# Side-chain swaps in a nanobody against ribosomal protein uL1

The target is uL1, a protein of the large ribosomal subunit, here from an archaeon of the TACK group. The site spans helices, strands and loops, and mixes exposed hydrophobic side chains with charged ones. The binder is a 125-residue nanobody (VHH).

Target sequence: MSFPSNVFKKAVEEAKRRSKKRGFLQSIEFIAKIRDIDFKSPENRINRTIALPNPPKNRRNKICVIASGDLALKAKKIGVDLVIGKEELEELAANRKKAKKISKEYDFFLAQTDLMPLIGRILGRYLGPKGKMPIPITLGSDISGIIERLRKSIRVRIRNQPQLMCRVGDEQQSDKEIVENIETIVEALGNKIKFPQNYEKMYIKLTMGPPIRINIGEKK

Starting nanobody: EVQLVESGGGLVQPGGSLRLSCAASGFDIDDFLMSWVRQAPGKGLEWVATIQPEFGVTYYVDSVKGRFTISRDNAKKSLYLQMNSLRAEDTAVYYCARARRDDLRFWSQGYFDHRGQGTLVTVSS

The two are predicted to dock like this:
């Protein structure tokens, strides 16, 4: 079945139309209830990073690198949003408020591989439940390439609730760009979540706007 | 049902090579940290190598760096360990194991939620 782009485009148009102008540029969310998959089973759960063809421009993904020595210097040269050395990481063990704040503020984490056990002990309780445990890296890793992809990416996560909810754009992007992002997400999940068979209910909404139901198979 | 089945073990001379395979079923291997672990006779379990799901970054225990290569084929749901320049101390039962990236027990304790039955590698003259 080909992707029904026009149905999604009309839903995006309606979601924008029903939203009032705000003092900030709203994000656009795609929400889906998933049927016929048991997400209580760990092997069915989803935590994927998906690069979008048209990433939202209303905010930049924040990336934190946890590293020391040459790897930390390389991360600083590339220009990530935060670099945490081993000493600062150890200090976070005694500063729960700062550890929790960092876990919420940054979207993606990269970490020197030999620091991963320490990170697990100090930050694991904050990063693990959010699906943000760091991507291990070494000096030999293509760190610039990984960071570039993460800047364009969203995290799609399904745990116990059979629901997918992800940011697919901002309200100033064209409807076509937003639909292309949604299609990319659906395709990336296609090995686990079959379109349209596993999609029970689907919606588009702006941050402060009402959800607009997407009805595939309707004629008009 | 999750299953991991190792193969490719055998007897090899020092300096020789073997390639281990692990056939996975019941899950997609590119969603998990996939690892090789080994147990030498009379010893505890030792982590050997891991390939991470998002970008395929690999990392190894120091004793095998430059000699072993972990890889995967997501379409075949298979994990591999290419073992070159084998030494007597590499003699062990080799296990394929998986963990979720967000499972704190893996990062803090070396926990794996599934492990195969293993394949024996013997390095002897």
């Amino acid at each position: 079945m080909s992707f029904p782009s026009n149905v999604f485009k009309k839903a995006v148009e309606e979601a924008k139309r029903r939203s009032k102008k705000r003092g900030f540029l709203q994000s656009i969310e795609f929400i889906a209830k998933i049927r016929d998959i048991d997400f209580k089973s760990p092997e069915n759960r989803i935590n994927r990073t998906i690069a979008l063809p048209n990433p939202p421009k209303n905010r930049r993904n924040k990336i934190c690198v946890i590293a020391s020595g040459d790897l930390a210097l390389k991360a600083k040269k590339i220009g990530v949003d935060l670099v945490i050395g081993k000493e600062e990481l150890e200090e976070l063990a005694a500063n729960r408020k700062k550890a929790k704040k960092i876990s919420k503020e940054y979207d993606f984490f990269l970490a020197q591989t030999d620091l991963m056990p320490l990170i697990g002990r100090i930050l694991g309780r904050y990063l693990g439940p959010k699906g943000k445990m760091p991507i291990p890296i070494t000096l030999g890793s293509d760190i610039s390439g990984i960071i570039e992809r993460l800047r364009k990416s969203i995290r799609v996560r399904i745990r116990n609730q059979p629901q997918l909810m992800c940011r697919v754009g901002d309200e100033q992007q064209s409807d076509k760009e937003i639909v292309e992002n949604i299609e990319t997400i659906v395709e990336a999940l296609g090995n686990k979540i079959k379109f349209p068979q596993n999609y029970e209910k689907m919606y588009i909404k702006l941050t402060m706007g009402p959800p607009i139901r997407i009805n595939i198979g309707e004629k008009k | 049902e999750v299953q991991l089945v190792e193969s490719g073990g055998g007897l090899v001379q020092p300096g020789g090579s073997l390639r281990l395979s692990c056939a996975a079923s019941g899950f997609d291997i590119d969603d998990f940290l996939m690892s090789w672990v080994r147990q030498a006779p009379g010893k505890g379990l030792e982590w050997v190598a891991t390939i991470q799901p998002e970008f395929g970054v690999t990392y190894y225990v120091d004793s095998v760096k430059g000699r072993f290569t972990i890889s995967r084929d997501n379409a075949k749901k298979s994990l591999y360990l290419q073992m070159n320049s084998l030494r007597a101390e590499d003699t062990a039962v080799y296990y394929c194991a998986r963990a979720r990236r967000d499972d704190l027990r893996f990062w803090s304790q070396g926990y794996f939620d599934h492990r195969g039955q293993g394949t024996l590698v013997t390095v002897s003259s």

Numbering runs sequentially along each chain and follows no antibody scheme. In the starting model, the binder's CDR1 loop faces target residues E43, R48, N191 and K192. CDR2 lies against the target's I135, P136, R149 and L150, while CDR3 reaches over its M116, G124 and M133.

The structures are computed, and the effect of each swap is inferred from the modelled interface, with nothing measured. Each round is compared with the parent sequence, meaning the best design up to that point.

## Round 1: D30E

The predicted verdict with D30E in the binder is improved binding. D30, in CDR1, has no stable contact with the target, whereas E30 forms a salt bridge with target R48. Both side chains are negative, so the likely difference is reach: glutamate's extra methylene brings the carboxylate to the arginine. D30E joins the parent sequence.

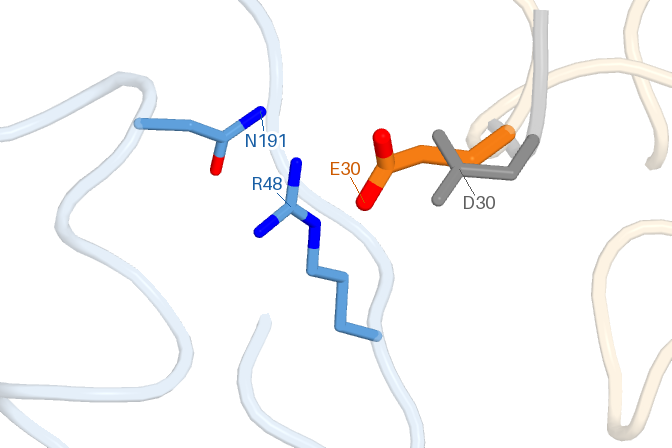
D30E, with the old side chain in gray, the new one in orange, and target residues R48 and N191 in blue. These views use one predicted model apiece and draw its polar contacts as dashes; only those that persist from model to model count as bonds in the text.

## Round 2: F55S

The computed verdict on F55S is greatly reduced binding. In CDR2, F55 rests against target I135, I146, R149 and L150, a largely hydrophobic patch that suits a phenyl ring. Small, polar serine would probably leave that patch uncovered. The variant cannot be placed reliably on the target, so this explanation rests on the parent's contacts alone. F55 stays.

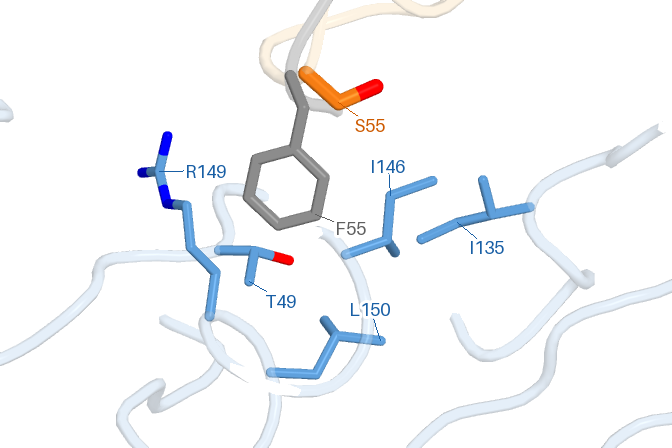
F55S overlaid on the parent's pose, with target residues T49, I135, I146, R149 and L150.

## Round 3: R101N

In the model, R101N seems inconsequential for binding. R101, in CDR3, hydrogen-bonds to the backbone of target G131 and M133, but also sits near the positive charge of target R155. N101 only grazes M133, while binder E54 gains packing and hydrogen bonds with target T49. The lost bonds may be offset by these gains and by reduced repulsion. The parent keeps R101.

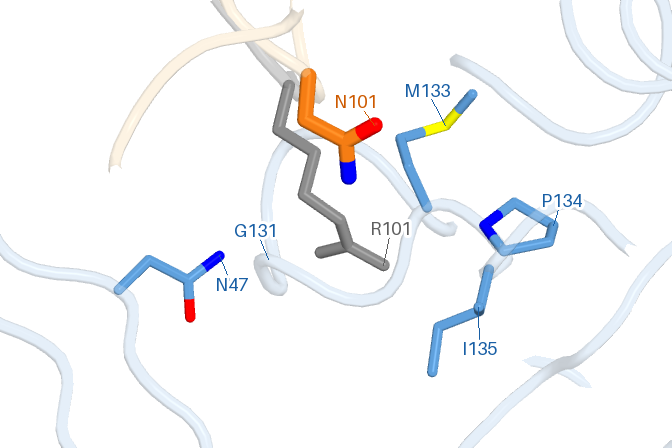
R101N with target residues N47, G131, M133, P134 and I135.

## Round 4: R100Y

With R100Y, the prediction is that the binder may well hold the target just as before. R100 in CDR3 lies close to target R45, an apparently awkward pairing of like charges. Tyrosine removes that pairing and leans on target P42 instead. Perhaps water already screens the repulsion, leaving little to gain. The swap is not carried forward.

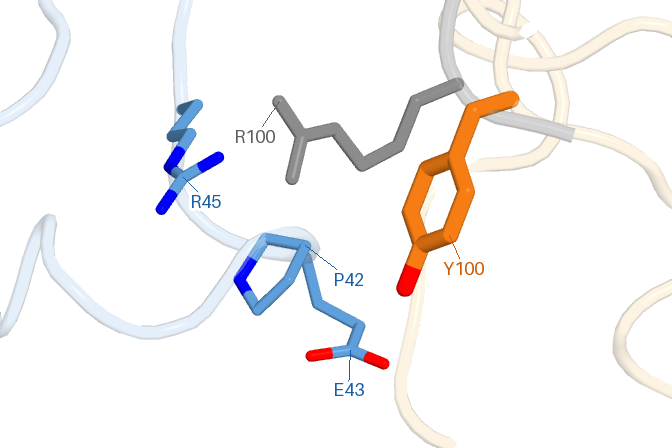
R100Y with target residues P42, E43 and R45.

## Round 5: D102P

With D102P in place, predicted binding falls sharply. D102 in CDR3 forms a salt bridge with target R157, and the proline variant has no trustworthy placement to compare it with. Proline removes the charge, restricts the backbone and lacks an amide hydrogen. The damage could therefore come from the lost ion pair, a distorted loop or both. D102 is retained.

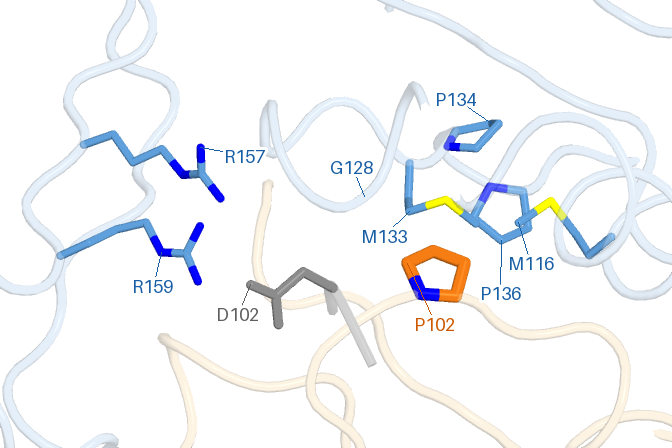
D102P overlaid on the parent's pose, with target residues including M133, P134, R157 and R159.

## Round 6: F55W

The modelled binding outlook for F55W is likely negative. Tryptophan keeps this CDR2 position against target I135, R149 and L150, but trades I146 for T49. Binder E54 also gains a hydrogen bond to the backbone of target T49. Taken with the serine result, this suggests that the patch prefers a hydrophobic group about the size of a phenyl ring. The parent is unchanged.

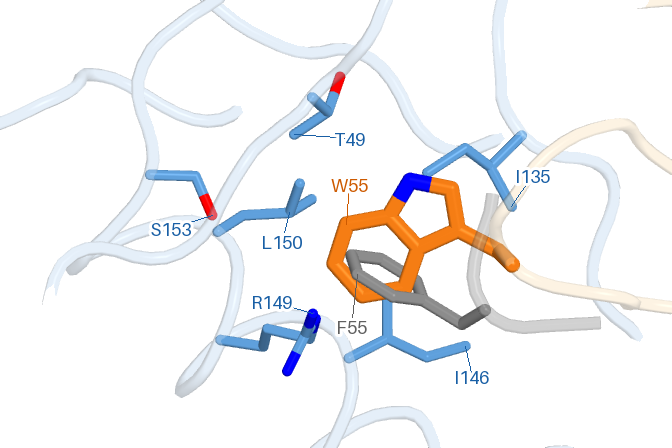
F55W with target residues T49, I135, I146, R149, L150 and S153.

## Round 7: G26N

With G26N in the binder, the computed verdict is steady binding. Glycine and asparagine at this CDR1 position both merely brush target E43. Adding a polar side chain probably achieves little when it finds no hydrogen-bonding partner on the target. G26 stays.

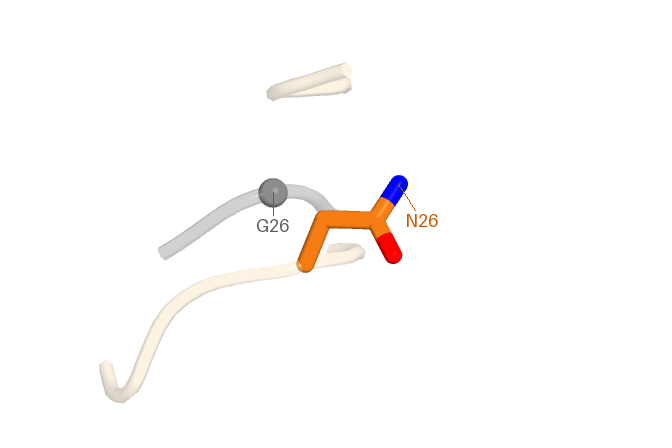
G26N, with no target residue near enough to be drawn.

## Round 8: W107M

The verdict on W107M is reduced binding in the prediction. W107 in CDR3 spans target M116, M133 and P136, while methionine keeps M116 and P136 but misses M133. Elsewhere, binder F55 loses target I146 and binder L104 loses target G124.

There are compensations: binder D28 packs against target K192, binder E30 adds contacts with target R48 and N191, and binder R101 is no longer close to target R155. Even so, the broad, rigid indole seems to seat the binder better than a flexible chain does. W107 is kept.

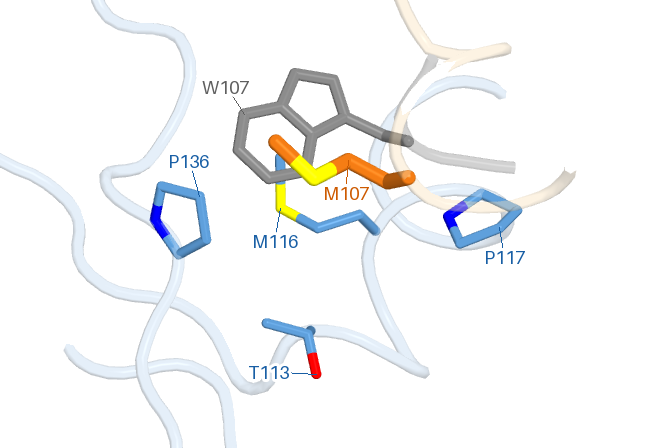
W107M with target residues T113, M116, P117 and P136, the parent binder overlaid on the variant's pose.

## Round 9: Q52N

Placed in the parent sequence, Q52N seems to make no real difference to predicted binding. Q52 in CDR2 only skims target I135 and P136, and the shorter asparagine settles against P136. Binder E54 and F55 gain contacts with target T49, and binder E30 packs against target R48. These additions bring no clear benefit, a reminder that more contacts need not mean a better design. Q52 remains.

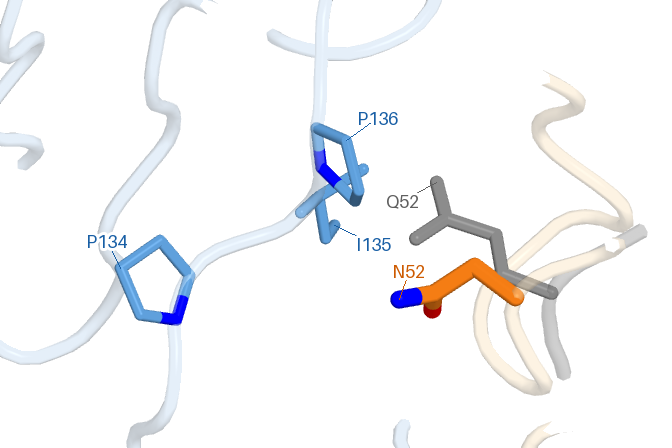
Q52N with target residues P134, I135 and P136.

## Round 10: V57L

With V57L, the modelled binder may well bind the target far more avidly. Valine and leucine at this CDR2 position both contact target I146, so the direct partner does not explain the size of the gain.

The new contacts appear elsewhere. Binder Y59 hydrogen-bonds to the backbone of target P136, and binder D102 meets target G131 and hydrogen-bonds to the backbone of target M133. A plausible reading is that the longer leucine fits the hydrophobic surface better and lets CDR2 and CDR3 settle into place. V57L joins D30E in the parent sequence.

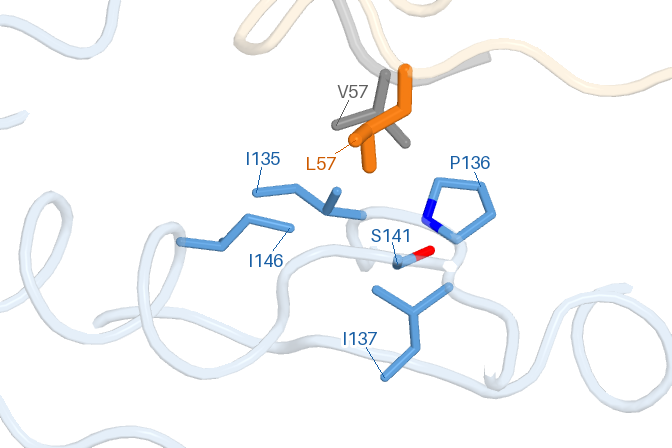
V57L with target residues I135, P136, I137, S141 and I146.

## Round 11: Q52H

With Q52H in place, computed binding stays level. The histidine ring lies against target I135 and P136, which glutamine only skims, and binder E54 gains hydrogen bonds to target T49. Meanwhile, binder R101 loses its hydrogen bonds to the backbone of target G131 and M133, and binder D102 loses its bond to M133. Gains in CDR2 may cancel losses in CDR3. The parent keeps glutamine.

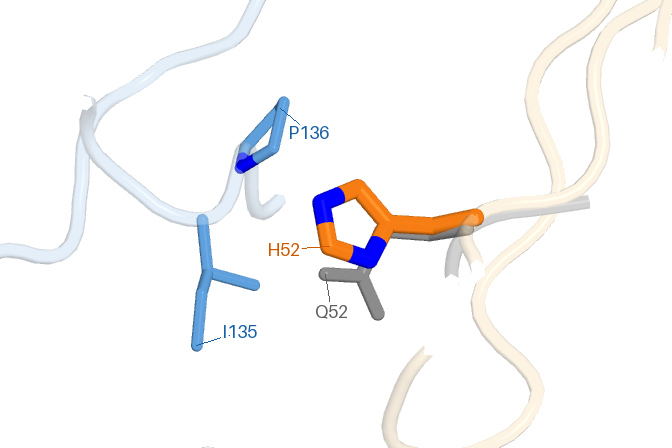
Q52H with target residues I135 and P136.

## Round 12: F55W

For F55W, now in a parent carrying L57, the predicted binding outlook is likely negative. This time tryptophan keeps all of phenylalanine's target partners: I135, I146, R149 and L150. Binder E54 gains contacts with target T49, but binder R101 loses its bonds to the backbone of target G131 and M133, and binder D102 comes away from G131.

Losing I146 therefore cannot explain both tryptophan results. More likely, the larger ring is accommodated only at some cost to the surrounding fit. F55 stays.

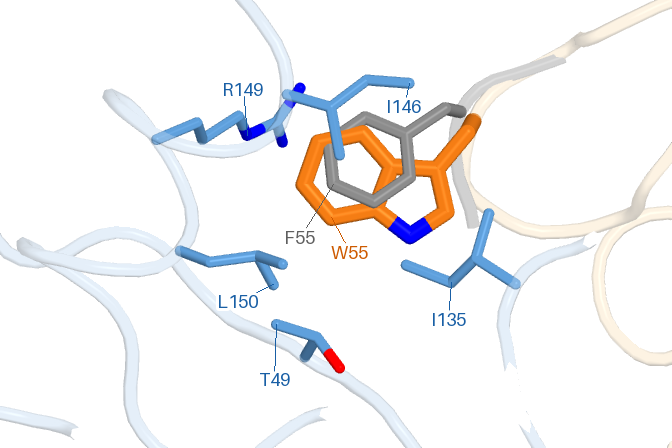
F55W with target residues T49, I135, I146, R149 and L150.

## Round 13: E30D

The modelled verdict with E30D in the binder is worsened binding. In this parent, E30 packs against target R48, forms a salt bridge with it and hydrogen-bonds to target N191. Aspartate holds none of these contacts, and binder R101 also loses its bonds to the backbone of target G131 and M133. Reversing the first swap supports the idea that length matters here even at equal charge. E30 is retained.

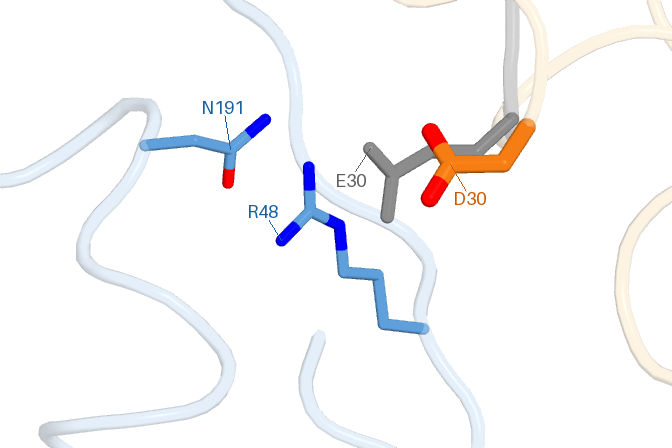
E30D with target residues R48 and N191.

## Round 14: L33Y

The verdict on L33Y is a predicted improvement in binding. L33 in CDR1 makes no lasting contact, while tyrosine reaches target P136. Aromatic rings often stack well against proline, which may account for the gain. CDR3 contacts shift too: binder R101 leaves the backbone of target G131 and M133 for that of N47, and binder D102 loses its packing against G131. L33Y enters the parent sequence.

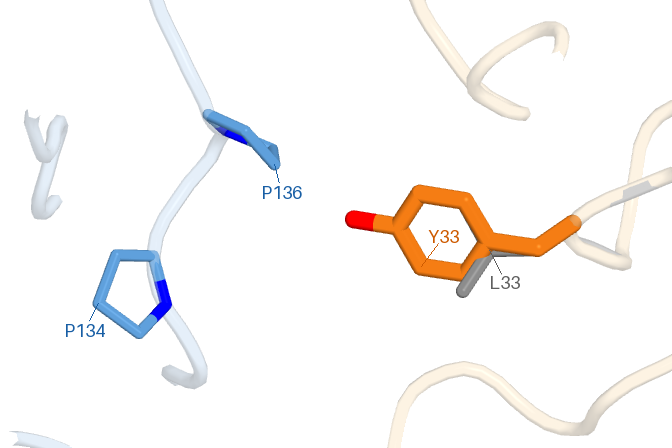
L33Y with target residues P134 and P136.

## Round 15: L104F

It seems that L104F, placed in the parent sequence, is inconsequential for computed binding. L104 in CDR3 rests on target G124 and M133. Phenylalanine keeps M133 and exchanges G124 for G120, about a helical turn away. Glycines leave a helix face fairly flat and open, which may be why either hydrophobic side chain fits. L104 stays.

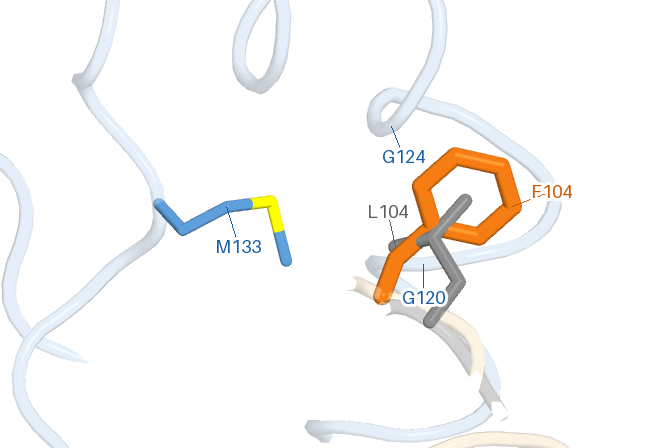
L104F with target residues G120, G124 and M133.

## Round 16: D28S

With D28S, the binder is expected to bind much as before. D28 in CDR1 hydrogen-bonds to target N191 and has both packing and a salt bridge with target K192. Serine keeps only the bond to N191. However, binder E30 picks up a salt bridge with target R48 and a hydrogen bond to N191, which it lacks in the current parent's model, and these may cover the loss. The parent keeps D28.

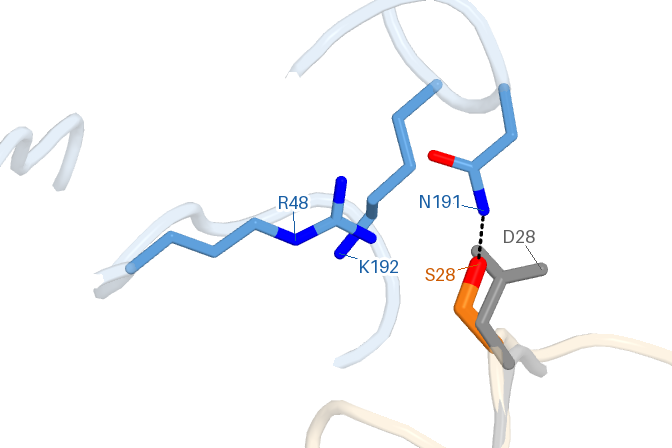
D28S with target residues R48, N191 and K192.

## Round 17: R101T

With R101T in place, predicted binding stays level. Arginine's hydrogen bond to the backbone of target N47 disappears, and the short threonine makes only glancing contact with target M133. Together with R101N, this suggests that the arginine contributes little overall, whichever stretch of backbone it reaches. The swap is not carried forward.

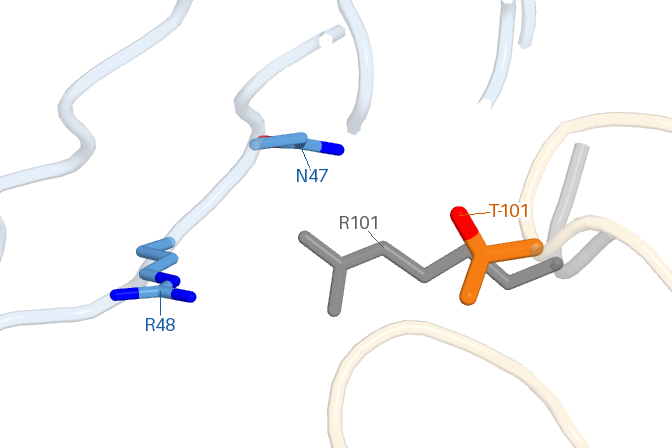
R101T with target residues N47 and R48.

## The final design: D30E + L33Y + V57L

The best design of the series carries D30E + L33Y + V57L. It is predicted to bind far better than the starting nanobody, and its interface is modelled with confidence.

Final sequence: EVQLVESGGGLVQPGGSLRLSCAASGFDIEDFYMSWVRQAPGKGLEWVATIQPEFGLTYYVDSVKGRFTISRDNAKKSLYLQMNSLRAEDTAVYYCARARRDDLRFWSQGYFDHRGQGTLVTVSS

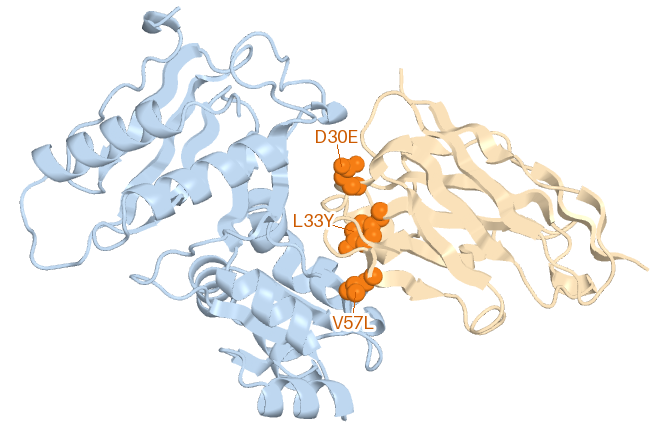
The whole final complex, with the target in pale blue, the binder in pale orange, and the side chains changed by D30E + L33Y + V57L as orange spheres.

## What this target wants from a binder

The predictions favor well-fitted hydrophobic side chains in CDR2. That means phenylalanine at binder position 55, against target I135, I146, R149 and L150, and leucine in preference to valine at 57, against target I146. Around target P136 they favor aromatic rings: tyrosine at binder position 33 and tryptophan at 107, which also covers target M116. Binder Y59 contacts P136 as well, though no swap tests it.

Facing target R48, N191 and K192, the favored design has an acidic CDR1. Glutamate outranks aspartate at binder position 30 in both comparisons, although its contacts do not persist in the final model. There the salt bridges to this patch come from binder D31, which is untested, and D28, which can give way to serine. In CDR3, aspartate is strongly preferred to proline at 102, but its salt bridge is also absent from the final model, so loop shape may be what counts.

The swaps to avoid, by these predictions, are serine or tryptophan at binder position 55, proline at 102, methionine at 107 and a return to aspartate at 30. Positions 26, 28, 52, 100, 101 and 104 tolerate the alternatives tried without clear gain, even where a swap removes a nearby like charge or adds packing. The predicted gains come from longer side chains at 30, 33 and 57, with the rings of F55 and W107 left in place.